Side-chain swaps in a nanobody against an Hpt domain

The target is an Hpt domain-containing protein from Desulfovibrio.

Target sequence: MHEPITTAWMEEMTVKRPALVARMFAVFLEEEPKRLEAVRKALADGDAETLRFLAHSLKGASAALGAEILRGHCLALEQAAGSGDLTTAPACLLDLERELDRVFGFMRGHLDRAATA

Starting nanobody: QVQLQESGGGLVQAGGSLRLSCAASGSTDSIIAMGWYRQAPGKEREQVAGISIFGSTNYADSVKGRFTISRDNDTVYLQMNSLKPEDTAVYYCAAEDPEVSAPRGEMDYWGQGTQVTVSS

Here is the predicted structure of the unmutated complex.
Amino acid sequence: MHEPITTAWMEEMTVKRPALVARMFAVFLEEEPKRLEAVRKALADGDAETLRFLAHSLKGASAALGAEILRGHCLALEQAAGSGDLTTAPACLLDLERELDRVFGFMRGHLDRAATA
Amino acid sequence: QVQLQESGGGLVQAGGSLRLSCAASGSTDSIIAMGWYRQAPGKEREQVAGISIFGSTNYADSVKGRFTISRDNDTVYLQMNSLKPEDTAVYYCAAEDPEVSAPRGEMDYWGQGTQVTVSS
Repeated sequence: MHEPITTAWMEEMTVKRPALVARMFAVFLEEEPKRLEAVRKALADGDAETLRFLAHSLKGASAALGAEILRGHCLALEQAAGSGDLTTAPACLLDLERELDRVFGFMRGHLDRAATA
Repeated sequence: QVQLQESGGGLVQAGGSLRLSCAASGSTDSIIAMGWYRQAPGKEREQVAGISIFGSTNYADSVKGRFTISRDNDTVYLQMNSLKPEDTAVYYCAAEDPEVSAPRGEMDYWGQGTQVTVSS
């Protein structure tokens, strides 16, 4: 199983910028559940333009964090929305949600260990 | 280590628009959030708008629906529409850098400010 955030990113960033890493994880955990709700609403409304924009934004956040698996699912959703293919978008969203939950768990685990250190 | 330079302020009539810019330079790779604050004469500085590195935005209630914050790499913009005389203030760009050891939730770098004056 591949880690939700690449080992290379974690090794580099926790050595060079540990305070930034902790803050990035805290901000992501606070903000991205809200973005996910907006994604769900855009899909339910058939609003492909908003769905594409939100998927693109989450893809960028994923790239900044070395969350390459999540980035891939965001790209798939962005492409489905961009082509107007709203029949495959729900499956893309399910994959994205599963991986986002893994990323959230990884981040919480990191923050919990930092708090007890 | 980080310098913030505001531009775009000026004098405008009520109902008008202005677009502020803030260019960040220097060691910007640890900045987690940027924002706009304002201070009117005799008043405390207040947050107007903020944007995180992940693009999530927040606004003071007094400007919601009229102001829009956006970011392009190291430059942050504040589009101000439907301006009112009570928006008159010096507007400051600010940035949070967790590696500077400032208290959490406070901005670590500040620009010199740009004056916005909205006449009746």

The site is mostly helical. It includes the target's hydrophobic L20, M24, V27, F28, A61 and L65, the charged R23, E30, E31 and R35, and R17 in a loop. Numbering is sequential along each chain, not by an antibody scheme. All structures and changes in binding described here are predictions, not measurements. Every swap is made in the nanobody, and each variant is compared with the parent sequence, the best design so far.

1. The first variant is E99S/R104S, in CDR3. E99 lies against target R17, A19 and L20 and hydrogen-bonds to the backbone of the last two, while R104 only grazes target R23. Predicted affinity is much lower. No reliable binding pose emerges. Serine may be too short to reach that backbone, though either swap could be responsible.

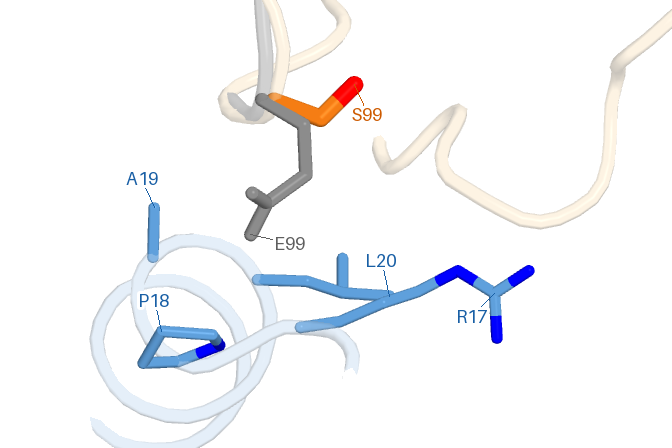
E99S overlaid on the parent's pose near target R17, A19 and L20, with the old side chain gray, the new one orange and target residues blue. The close-ups each come from a single predicted structure, whose polar contacts are dashed; the description keeps to bonds found in a majority of the models.

2. E96D/R104W shortens the glutamate that forms a salt bridge with target R23 and again replaces the lightly touching R104. The result is a much lower predicted affinity, and the model cannot place the nanobody with confidence. Aspartate may fall short of R23, or tryptophan may crowd it.

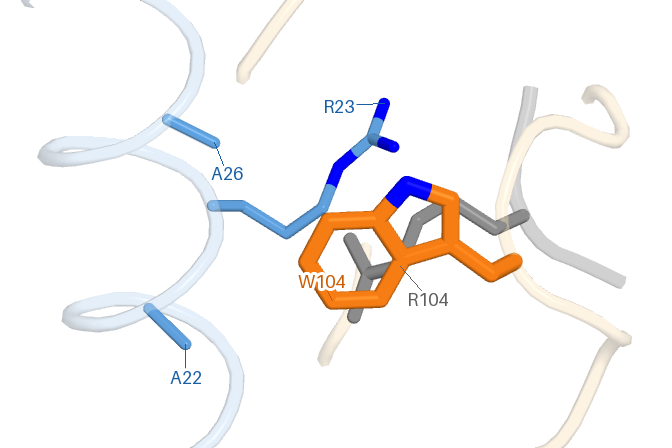
R104W beside target A22, R23 and A26.

3. In D29N/F54H, the first swap neutralizes a CDR1 salt bridge to target R17. The second replaces a CDR2 ring that sits among target M24, V27, F28, A61 and L65, with its backbone bonded to R35. Predicted affinity is far lower, with no dependable pose. Polar histidine plausibly suits that greasy patch poorly, but its effect is not isolated.

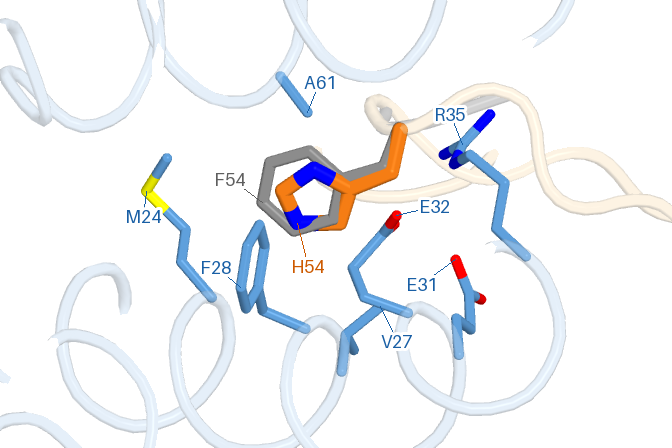
F54H overlaid on the parent's pose near target M24, V27, F28 and A61.

4. A102P/P103H changes two CDR3 residues that have no lasting contact with the target. Predicted affinity is higher, and this becomes the parent sequence. The P102 backbone hydrogen-bonds to target R23, H103 brushes the same arginine, and nanobody R104 gains a salt bridge to target E30. Moving the rigid proline probably reshapes the loop, although the swaps cannot be credited separately.

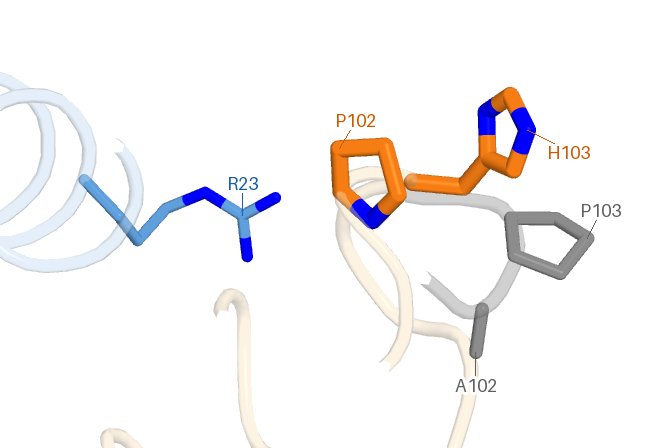
A102P/P103H near target R23, with the old nanobody overlaid on the new pose.

5. I53K puts a charge on a CDR2 residue that here only skims target M24. The variant has lower predicted affinity and is set aside. Lysine rests against M24, but the salt bridge from nanobody D29 to target R17 disappears. A charged group may be unwelcome beside this hydrophobic surface.

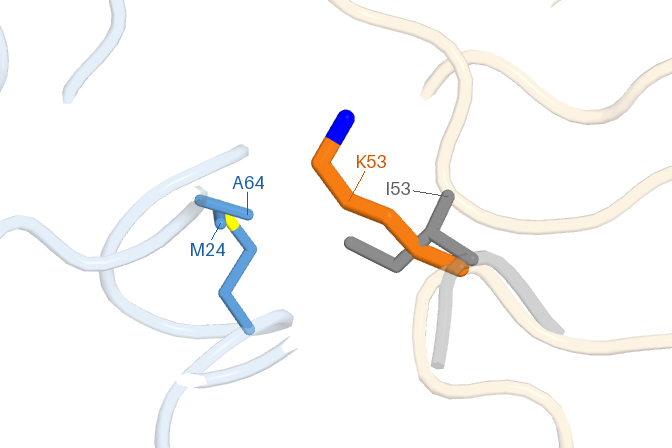
I53K near target M24 and A64.

6. I32W/S52Y enlarges two residues: I32, which contacts target L20, R23 and M24, and S52, which hydrogen-bonds to target E31. Predicted affinity is much lower. W32 keeps the old contacts and both new rings reach V27, but the bond from position 52 to E31 is gone. Nanobody F54 loses V27 and R35, and S30 loses its hydrogen bond to R17. Together, the rings seem to displace their neighbors.

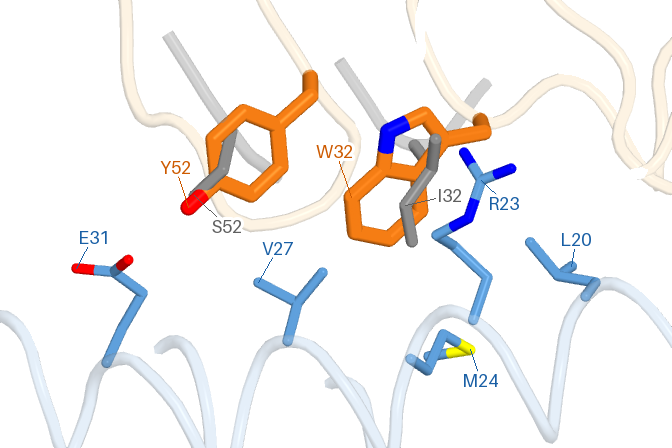
I32W/S52Y with target L20, R23, M24, V27 and E31.

7. I32F places a single six-membered ring where isoleucine meets target L20, R23 and M24. Predicted affinity is higher, so the swap joins the parent sequence. F32 retains all three contacts and adds V27. The wider hydrophobic coverage apparently outweighs the loss of hydrogen bonds from nanobody S30 to target R17 and from S52 to E31, and of S56's packing on E31.

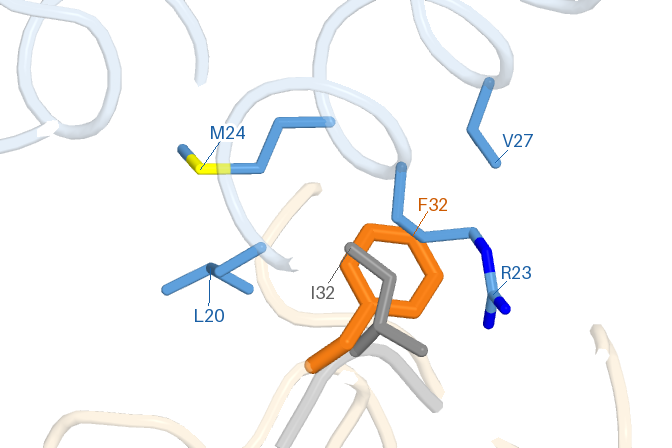
I32F with target L20, R23, M24 and V27.

8. N58Y alters a CDR2 position that makes no consistent contact with the target. Predicted affinity comes out far lower. Tyrosine makes no consistent contact either, so the contacts leave this result unexplained.

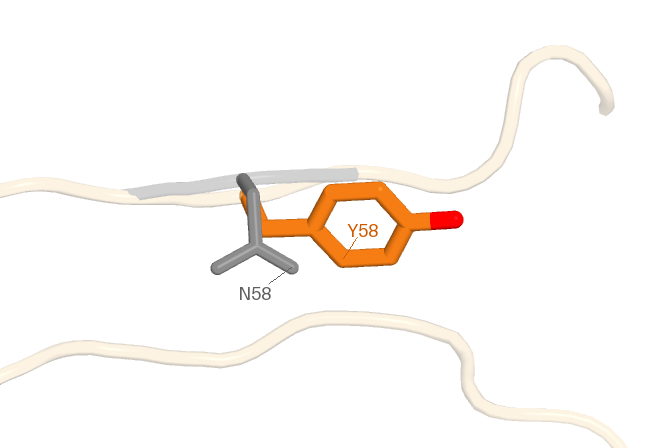
N58Y, with the old nanobody overlaid on the new pose and no target residue close enough to draw.

9. S30I replaces a small polar CDR1 residue that now lightly touches target R17 and L20. This gives a much lower predicted affinity. Isoleucine settles against R17, while nanobody D29 stops packing there. Space beside this arginine may be limited.

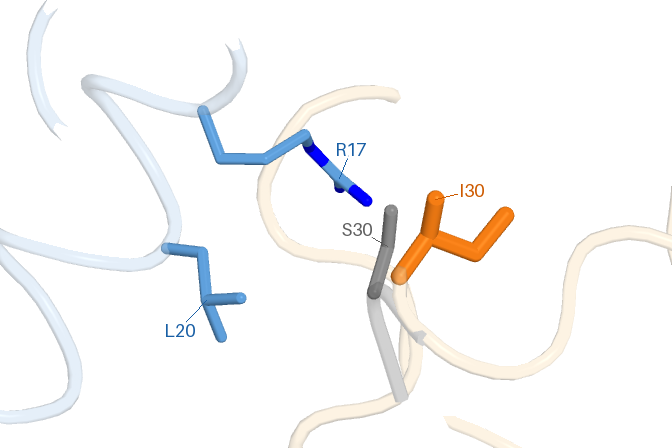
S30I near target R17 and L20.

10. E96Y exchanges the salt-bridge partner of target R23 for an aromatic residue. Predicted affinity is far lower. Tyrosine both lies against R23 and hydrogen-bonds to it, but has no negative charge. Nanobody P102 and R104 lose their hold on R23, and R104 its bridge to target E30, suggesting that E96 helps organize this whole cluster.

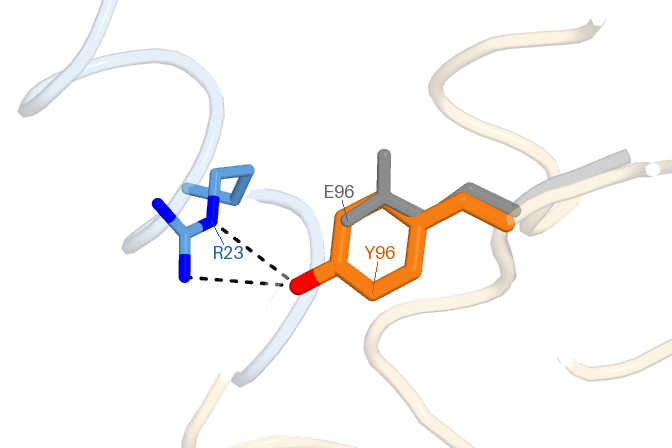
E96Y beside target R23.

11. F32Y/E99P adds a hydroxyl to the ring covering target L20, R23, M24 and V27, and removes the glutamate bonded to the backbone of target A19 and L20. Predicted affinity is much lower, and no convincing pose is found. Proline cannot supply those bonds, and the hydroxyl may be costly to bury. Either could account for the result.

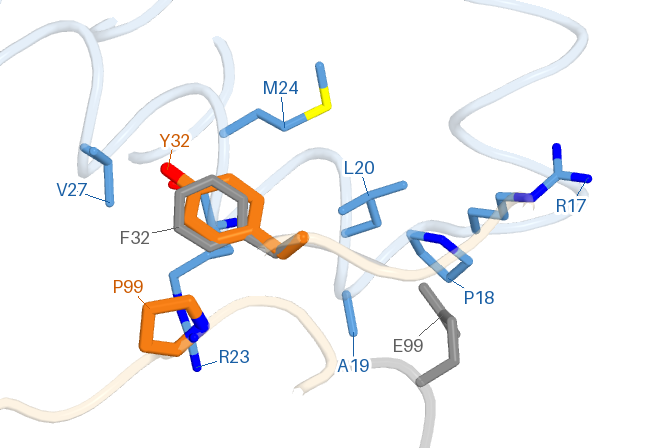
F32Y/E99P overlaid on the parent's pose near target A19, L20, R23, M24 and V27.

12. H103E introduces an acid where histidine just brushes target R23. Predicted affinity is essentially unchanged, and the parent sequence keeps histidine. E103 hydrogen-bonds to R23 through its backbone, while nanobody R104 now lies close to that like charge. The attraction and repulsion may cancel.

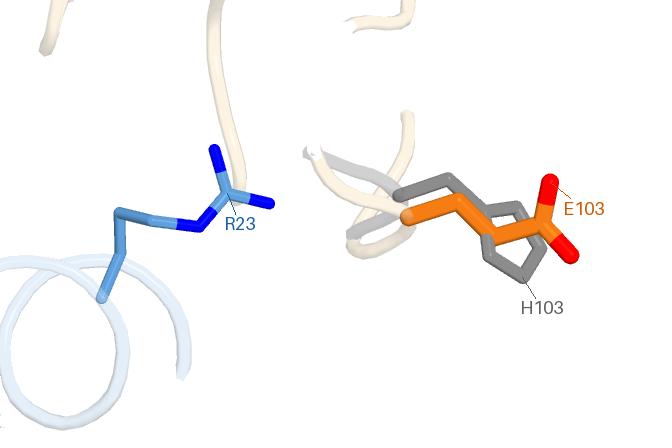
H103E beside target R23.

13. E99T/H103P shortens the glutamate bonded to the target's A19 and L20 backbone and restores proline at the position grazing R23. Here predicted affinity is lower. T99 scarcely reaches A19. P103 rests on R23 and nanobody F54 gains target A64, but P102 and R104 lose their R23 contacts, and S56 loses a hydrogen bond it makes to target E31 in the parent. The missing polar bonds probably outweigh the added packing.

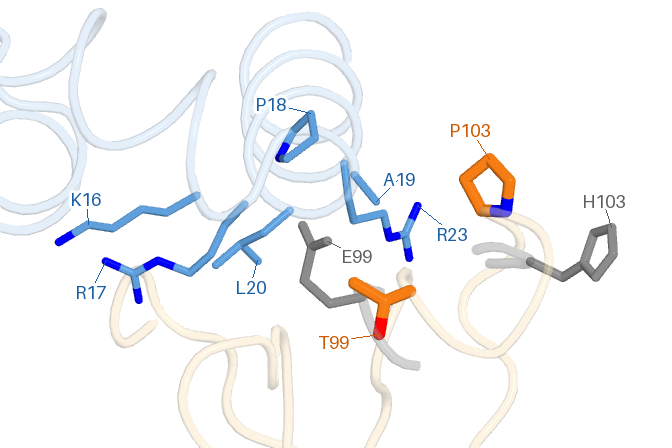
E99T/H103P near target R17, A19, L20 and R23.

14. F54L/E99L puts leucine in place of both the ring on the target's hydrophobic patch and the glutamate at target A19 and L20. Predicted affinity is again lower. L54 keeps M24, V27 and L65 but misses F28 and A61, and L99 makes only slight contact with A19. New packing of nanobody I53 on target L20 and R104 on V27 seems insufficient to compensate. The cost cannot be divided between the swaps.

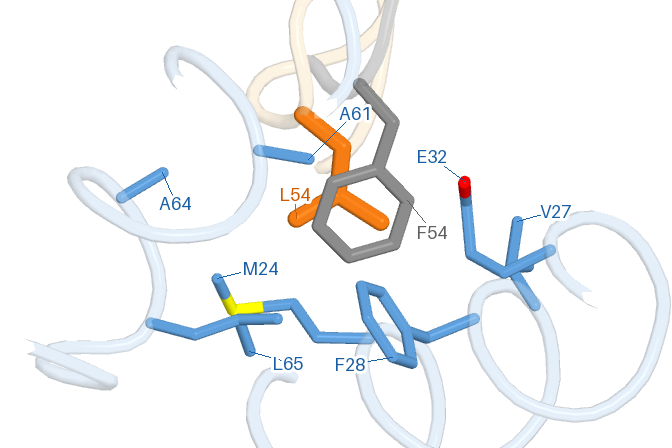
F54L with target M24, V27, F28, A61 and L65.

15. S30E offers a negative charge where serine skims target R17 and L20. Predicted affinity is lower than the parent's. The glutamate touches them just as lightly and forms no salt bridge. The contacts explain little, though both larger residues tried here fare worse than serine.

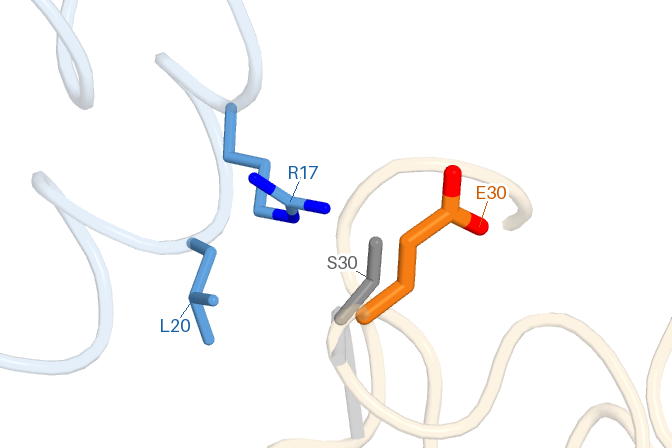
S30E near target R17 and L20.

16. R104Y replaces the arginine that lies along target R23 and pairs with target E30. The swap brings lower predicted affinity. Tyrosine only grazes R23 and cannot form the salt bridge, which likely accounts for the loss.

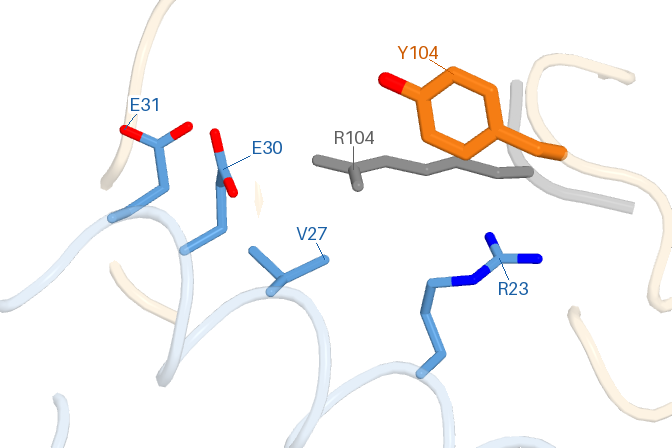
R104Y near target R23, V27, E30 and E31.

17. E96L substitutes a hydrophobic side chain for the acid paired with target R23. Predicted affinity is much lower. Leucine hardly touches R23, and nanobody R104 no longer packs there. Taken with the tyrosine variant, this points to a need for negative charge at position 96.

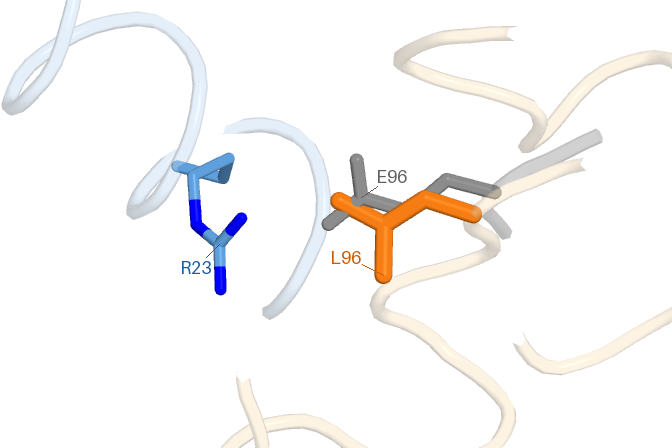
E96L beside target R23.

18. D29G/S52N removes the side chain that lies against target R17 and forms a salt bridge with it, and lengthens a serine that now has no stable target contact. Predicted affinity is higher, and both swaps are kept. G29 hydrogen-bonds to R17 through its backbone, and N52 hydrogen-bonds to target E31. Glycine's flexibility and asparagine's reach may both help, but neither is tested alone.

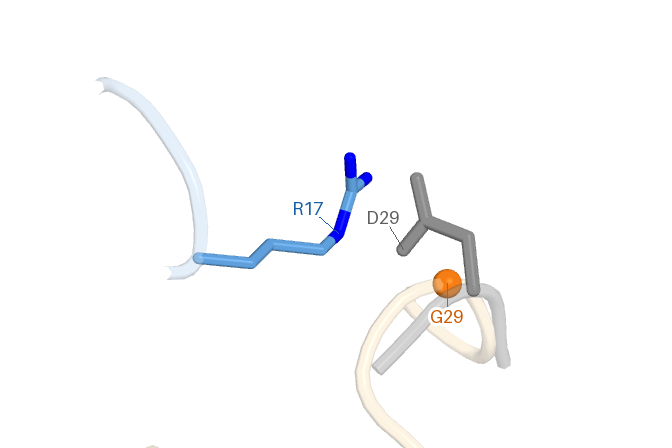
D29G beside target R17.

This last variant is the best overall, carrying D29G/I32F/S52N/A102P/P103H. Its predicted affinity is much higher than the starting nanobody's, and its interface is modelled with confidence.

Final nanobody: QVQLQESGGGLVQAGGSLRLSCAASGSTGSIFAMGWYRQAPGKEREQVAGINIFGSTNYADSVKGRFTISRDNDTVYLQMNSLKPEDTAVYYCAAEDPEVSPHRGEMDYWGQGTQVTVSS

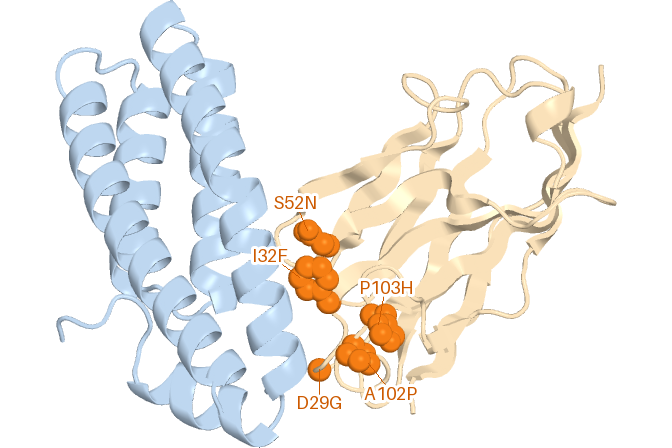
The whole final complex, with the target pale blue, the nanobody pale orange and the side chains that differ from the start as orange spheres.

Against this target, the predictions favor a hydrophobic center with well-placed polar groups around it. Nanobody F32 covers target L20, R23, M24 and V27, and F54 covers M24, V27, F28, A61 and L65, supported by I53 on M24 and P98 on A19, L20 and R23. Target R23 is best met by glutamate at 96 and the backbone of P102, and target E30 by arginine at 104. Glutamate at 99 bonds to the target's A19 and L20 backbone, and every variant replacing it has lower predicted affinity, though each also carries another swap. Small polar residues at 52 and 56 serve target E31, while a backbone bond from G29 appears sufficient for R17.

The predictions disfavor uncharged replacements at 96, lysine at 53, larger residues at 30, tyrosine at 58 or 104, and bulky rings at 32 and 52 together. They suggest that a new contact is seldom worthwhile when it costs the contacts of neighboring residues.